# Designing a minibinder against RNA 2',3'-cyclic phosphodiesterase

The target was RNA 2',3'-cyclic phosphodiesterase from *Pseudodesulfovibrio* sp.

Target sequence: MPRLFVGIPVPGECRDVLDEMARALAMGAGGALRKTRPENFHLTLQSLGDTPYDRVQAVAEALASVEFNTFRLRPGPVGCLPDCRCPRVLYVGAEEGEAACVDLANKVRDAMDAFGYERGRRFLPHLTLGRIKKPGEMDWAGLVAGCIKRSSAFAVDRLVLWQSELPPDGPIYSRLREYPAAGVLLR

Starting binder sequence: MRKIKAKVDDDEYEFVLLGEAPTDEPAFGTFLAWRRNKKGELRLALVFLDPDDDDIVSWVVDLD

All structures and binding effects described here were computed, not measured.

## Trial 1

The starting design, the first baseline, received E20->L + F28->S + F48->V + I56->R. Binder E20 had formed a salt bridge with target R122, and I56 had touched target L166. The phenylalanines shared target L81, with F28 also meeting target R122 and L124, and F48 target P82, R88 and V89.

With these replacements swapped in, the binder ended up far weaker in prediction. It could not be placed reliably on the target. Shrinking both aromatic side chains probably cost hydrophobic packing, although no single replacement could be blamed.

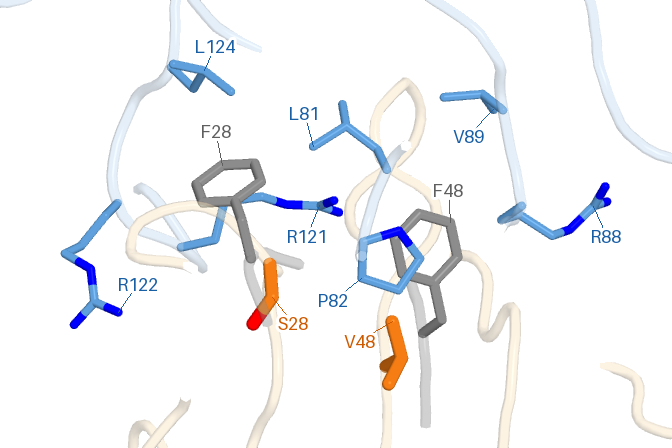
Binder F28->S + F48->V, old side chains in gray and new in orange, with target L81, P82, R88, V89, R122 and L124 in blue. In every panel, a dashed line is a polar contact in that particular model; the text follows the consensus of the predictions, so the two can differ.

## Trial 2

Next came A27->V + F48->R + D50->N + D52->E. Binder A27 had rested on target P82 and D83, and F48 on the patch around target L81. Both aspartates had paired with target R131, and D52 also hydrogen-bonded to target T44, H126 and T128.

The variant was predicted to be strongly affinity-lowering, and its binding mode was uncertain. Either a charge on the hydrophobic patch or disruption of the aspartate network could have been responsible.

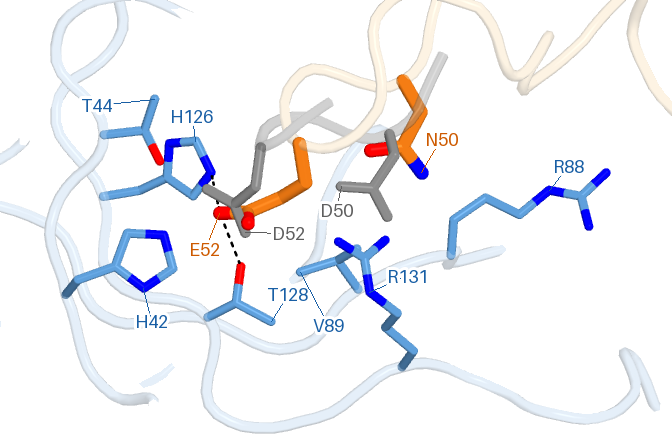
Binder D52->E + D50->N with target H42, T44, H126, T128 and R131.

## Trial 3

Here V16->E + I56->E + S58->A + W59->Y was examined. Binder V16 had no lasting target contact and I56 touched target L166, while S58 grazed target R88 and W59 lay against it.

Predicted binding was essentially unaffected, and the baseline stayed. Binder Y59 still met target R88, while E56 lost target L166, suggesting that this contact was dispensable or its loss compensated.

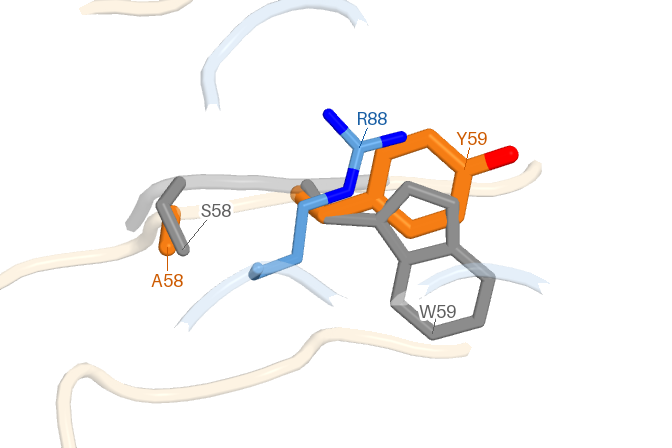
Binder W59->Y + S58->A with target R88.

## Trial 4

The replacement S58->L enlarged a binder strand residue that had only brushed target R88.

In the model, the variant seemed to bind more strongly than the baseline, and it took over that role. The leucine settled against target R88, although binder L49 lost a backbone hydrogen bond to target R121. Arginine has a hydrocarbon stem, which plausibly offered leucine useful packing in this particular design.

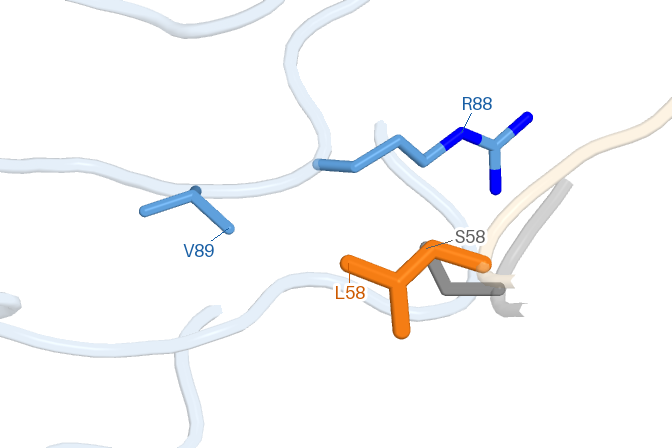
Binder S58->L with target R88 and V89.

## Trial 5

In a binder loop, D55->W replaced an aspartate that had formed a salt bridge with target R3.

Predicted affinity decreased relative to the baseline, which was retained. No dependable bound structure emerged, but the lost charge pair or the added bulk may have hurt.

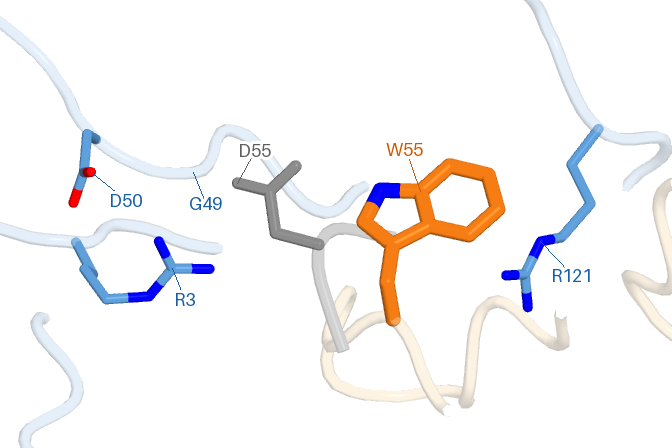
Binder D55->W, with the variant laid onto the earlier design's pose, beside target R3, G49, D50 and R121.

## Trial 6

This trial combined A27->G + F31->Y + W34->R + V61->E. Binder A27 had lightly touched target P82, and F31 had leaned on target G120 and R121. Binder W34 and V61 had no persistent target partners.

Swapping these in gave a stronger predicted binder, and all four entered the baseline. Binder G27 made a backbone-to-backbone hydrogen bond with target P82, Y31 stayed on target R121, and D24 gained contacts with target D83 and R85. Glycine's flexibility may have helped the loop settle, but its contribution was not isolated.

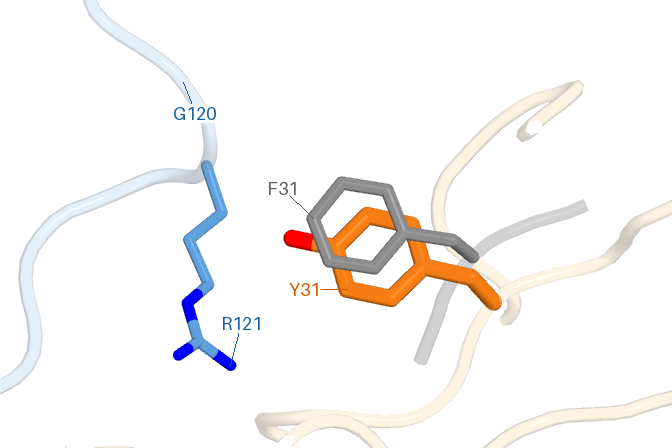
Binder F31->Y with target G120 and R121.

## Trial 7

The replacement D24->G removed a binder loop side chain that had paired with target R85 while pressing against the like-charged target D83.

The prediction classed it as affinity-enhancing, and it joined the baseline. The glycine only skimmed target P82, but binder E25 now lay against target L81 and took over the salt bridge to target R122 from binder E20. The hydrogen bond from binder G27 disappeared. Relief of repulsion and a rearranged loop probably outweighed the losses.

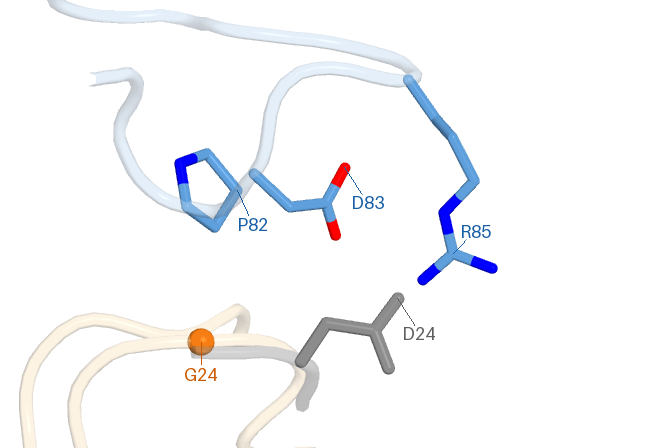
Binder D24->G with target P82, D83 and R85.

## Trial 8

Here D55->W was examined on the updated baseline, where binder D55 still paired with target R3.

Computed binding was greatly diminished, and the replacement was dropped. Tryptophan found no stable partner. Binder D54 picked up target R3, but E25 lost its salt bridge to target R122, and binder D50 its backbone hydrogen bond to target R121. Both attempts suggested that this position suited a small acid better than a bulky aromatic.

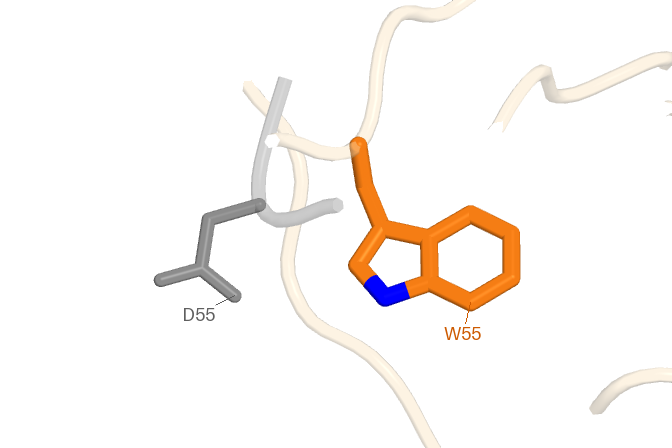
Binder D55->W, with the old binder laid onto the new pose and no target residue near enough to draw.

## Trial 9

The set D50->E + D52->Y + D53->E + D54->E altered the binder's acidic loop. Its aspartates had formed salt bridges with target R3, R121 and R131, and hydrogen bonds with target T44, S47, H126 and T128.

The modelled variant appeared to bind far less strongly than the baseline and was discarded. Its placement was unresolved. Glutamate preserves charge but reaches farther, and tyrosine is large and neutral, so both geometry and charge may have suffered.

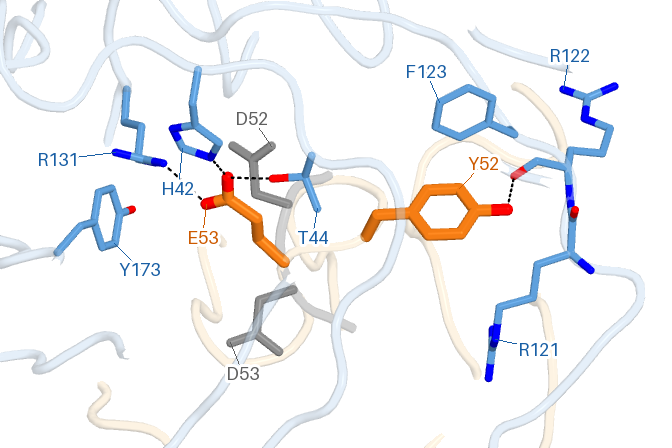
Binder D52->Y + D53->E with target H42, T44, R121, R122 and R131.

## Trial 10

The replacement W59->Y was made alone, at a binder strand position resting on target R88.

Predicted affinity increased over the baseline, and the tyrosine was carried forward. It too rested on target R88, so the contacts did not explain the gain. In trial 3, the accompanying replacements or the earlier background may have masked the benefit.

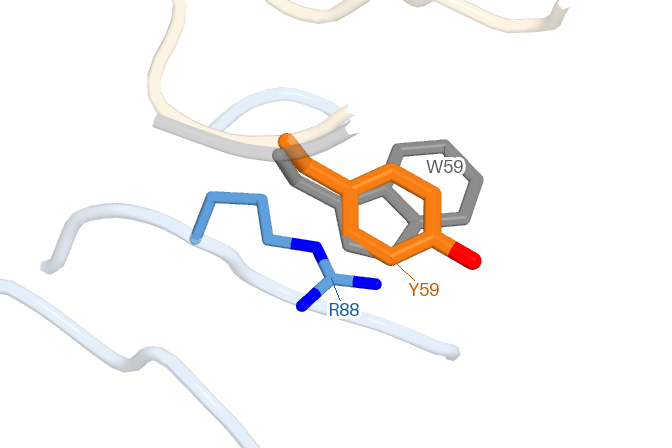
Binder W59->Y with target R88.

## Trial 11

With D54->N, an amide replaced the binder carboxylate that had paired with target R121.

Once it was swapped in, the binder ended up weaker in prediction, so the baseline stood. The binder shifted on the target, and the asparagine met target S47 through packing and a backbone hydrogen bond. These contacts apparently did not repay the lost salt bridge.

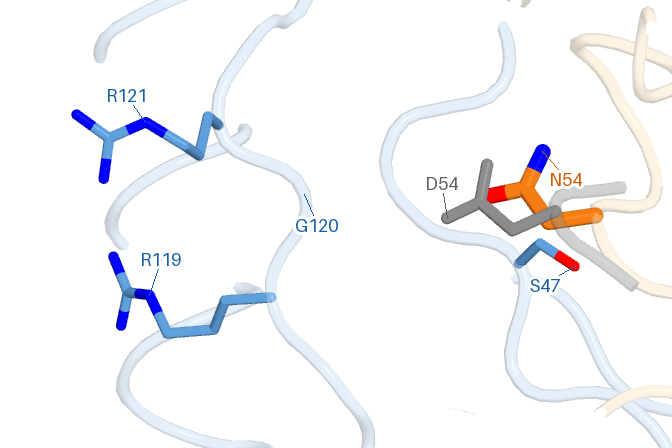
Binder D54->N with target S47, R119, G120 and R121.

## Trial 12

The replacement F48->V shortened a binder strand residue that had covered target L81, P82 and R88.

The variant was computed to be strongly affinity-lowering and was set aside. Valine still reached target P82 and R88, but not L81. Hydrophobic character alone seemed insufficient without the reach of the ring.

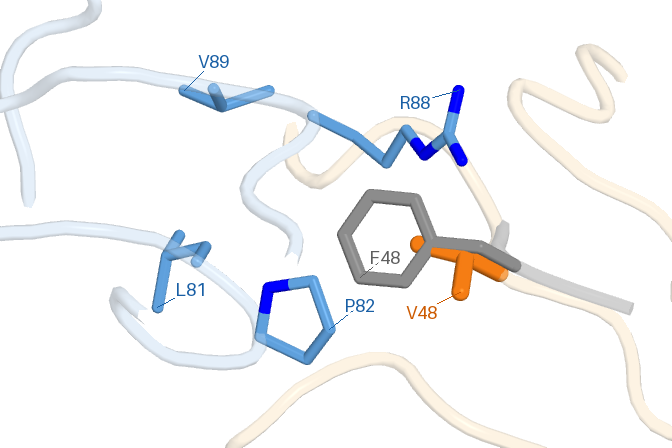
Binder F48->V with target L81, P82, R88 and V89.

## Trial 13

Here the reversion L58->S was examined. By this stage, binder L58 lay against target R131.

Predicted binding was about unchanged, and the baseline kept leucine. Serine made no lasting contact, but binder T23 gained a hydrogen bond to the backbone of target P82, and F48 reached target V89. These may have compensated, or leucine's earlier advantage may have depended on its surroundings.

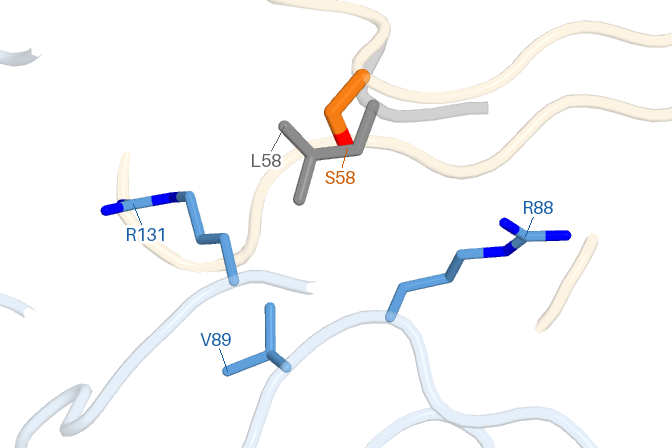
Binder L58->S with target R88, V89 and R131.

## Trial 14

The replacement D50->A trimmed a binder residue that had a salt bridge to target R131 and a backbone hydrogen bond to target R121.

It seemed from the model that the variant bound far less strongly than the baseline, which remained. No trustworthy arrangement was found. Because alanine retains the backbone groups, the missing carboxylate was the likelier cause.

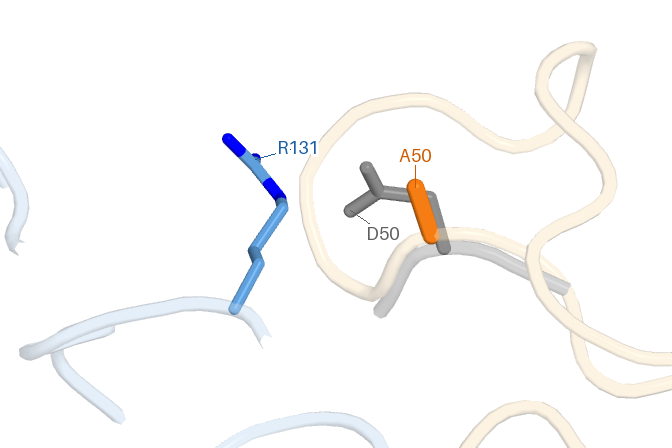
Binder D50->A with target R131.

## Trial 15

With P51->A, the binder exchanged a proline that had nestled against target L81, V89 and H126.

Predicted affinity fell sharply relative to the baseline, so proline stayed. The complex could not be modelled with confidence. Proline probably supplied both nonpolar packing and a rigid backbone that oriented the flanking aspartates.

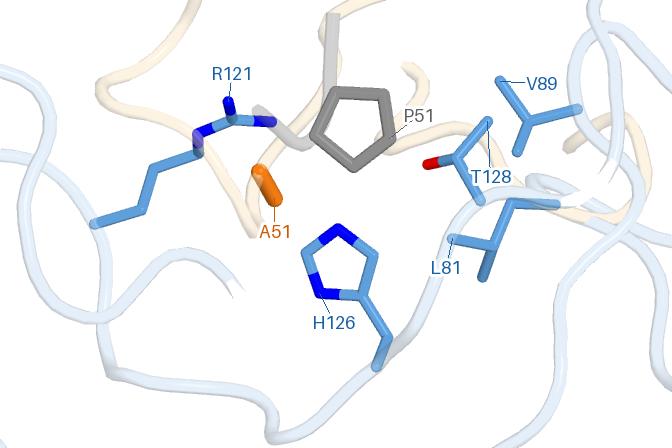
Binder P51->A, with the variant laid onto the earlier design's pose, beside target L81, V89 and H126.

## Trial 16

The replacement G27->Y added a ring at a binder loop position that had only grazed target R121.

Swapping it in left a far weaker predicted binder, and it was not kept. Tyrosine scarcely reached target P82, while binder T23 lost its packing there and binder K7 lost a salt bridge to target D50. The bulky residue may have distorted the loop.

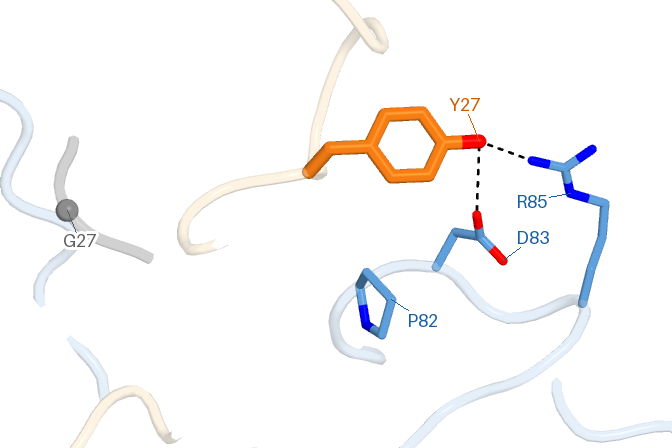
Binder G27->Y, with the old binder laid onto the new pose, beside target P82, D83 and R85.

## What the predictions favored

The best design carried D24->G + A27->G + F31->Y + W34->R + S58->L + W59->Y + V61->E. It was predicted to bind far more strongly than the start, with a confidently modelled interface.

Final binder sequence: MRKIKAKVDDDEYEFVLLGEAPTGEPGFGTYLARRRNKKGELRLALVFLDPDDDDIVLYVEDLD

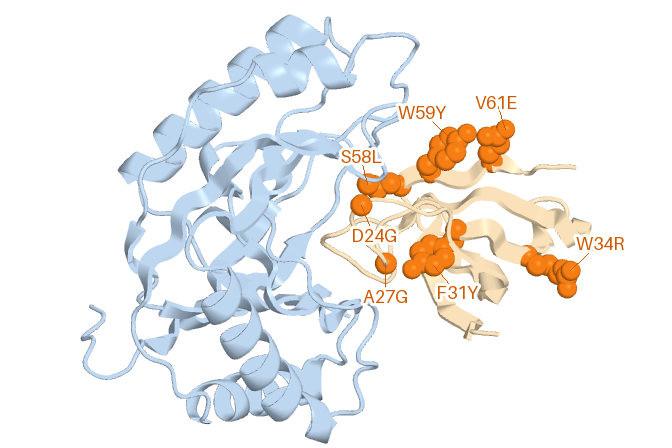
The final complex, with the target pale blue, the binder pale orange and side chains differing from the start as orange spheres.

Against this arginine-rich site, the predictions favored an acidic binder loop. Binder D50 and D52 paired with target R131, D53 and D55 with target R3, and D54 with target R121. Single replacements supported keeping binder D50, P51, D54 and D55. Binder D52 also hydrogen-bonded to target T44, H126 and T128, but was never changed alone.

Beside that loop, the predictions favored aromatic packing: binder F48 over target L81, P82 and R88, binder Y59 on target R88 and, less certainly, binder F28 on target L81 and L124. Glycine suited binder positions 24 and 27, while leucine at 58 helped only in one background. They argued against neutralizing the acidic loop, removing its proline, shrinking binder F48, placing bulky rings at binder 27 or 55 and, probably, setting an acid beside target D83.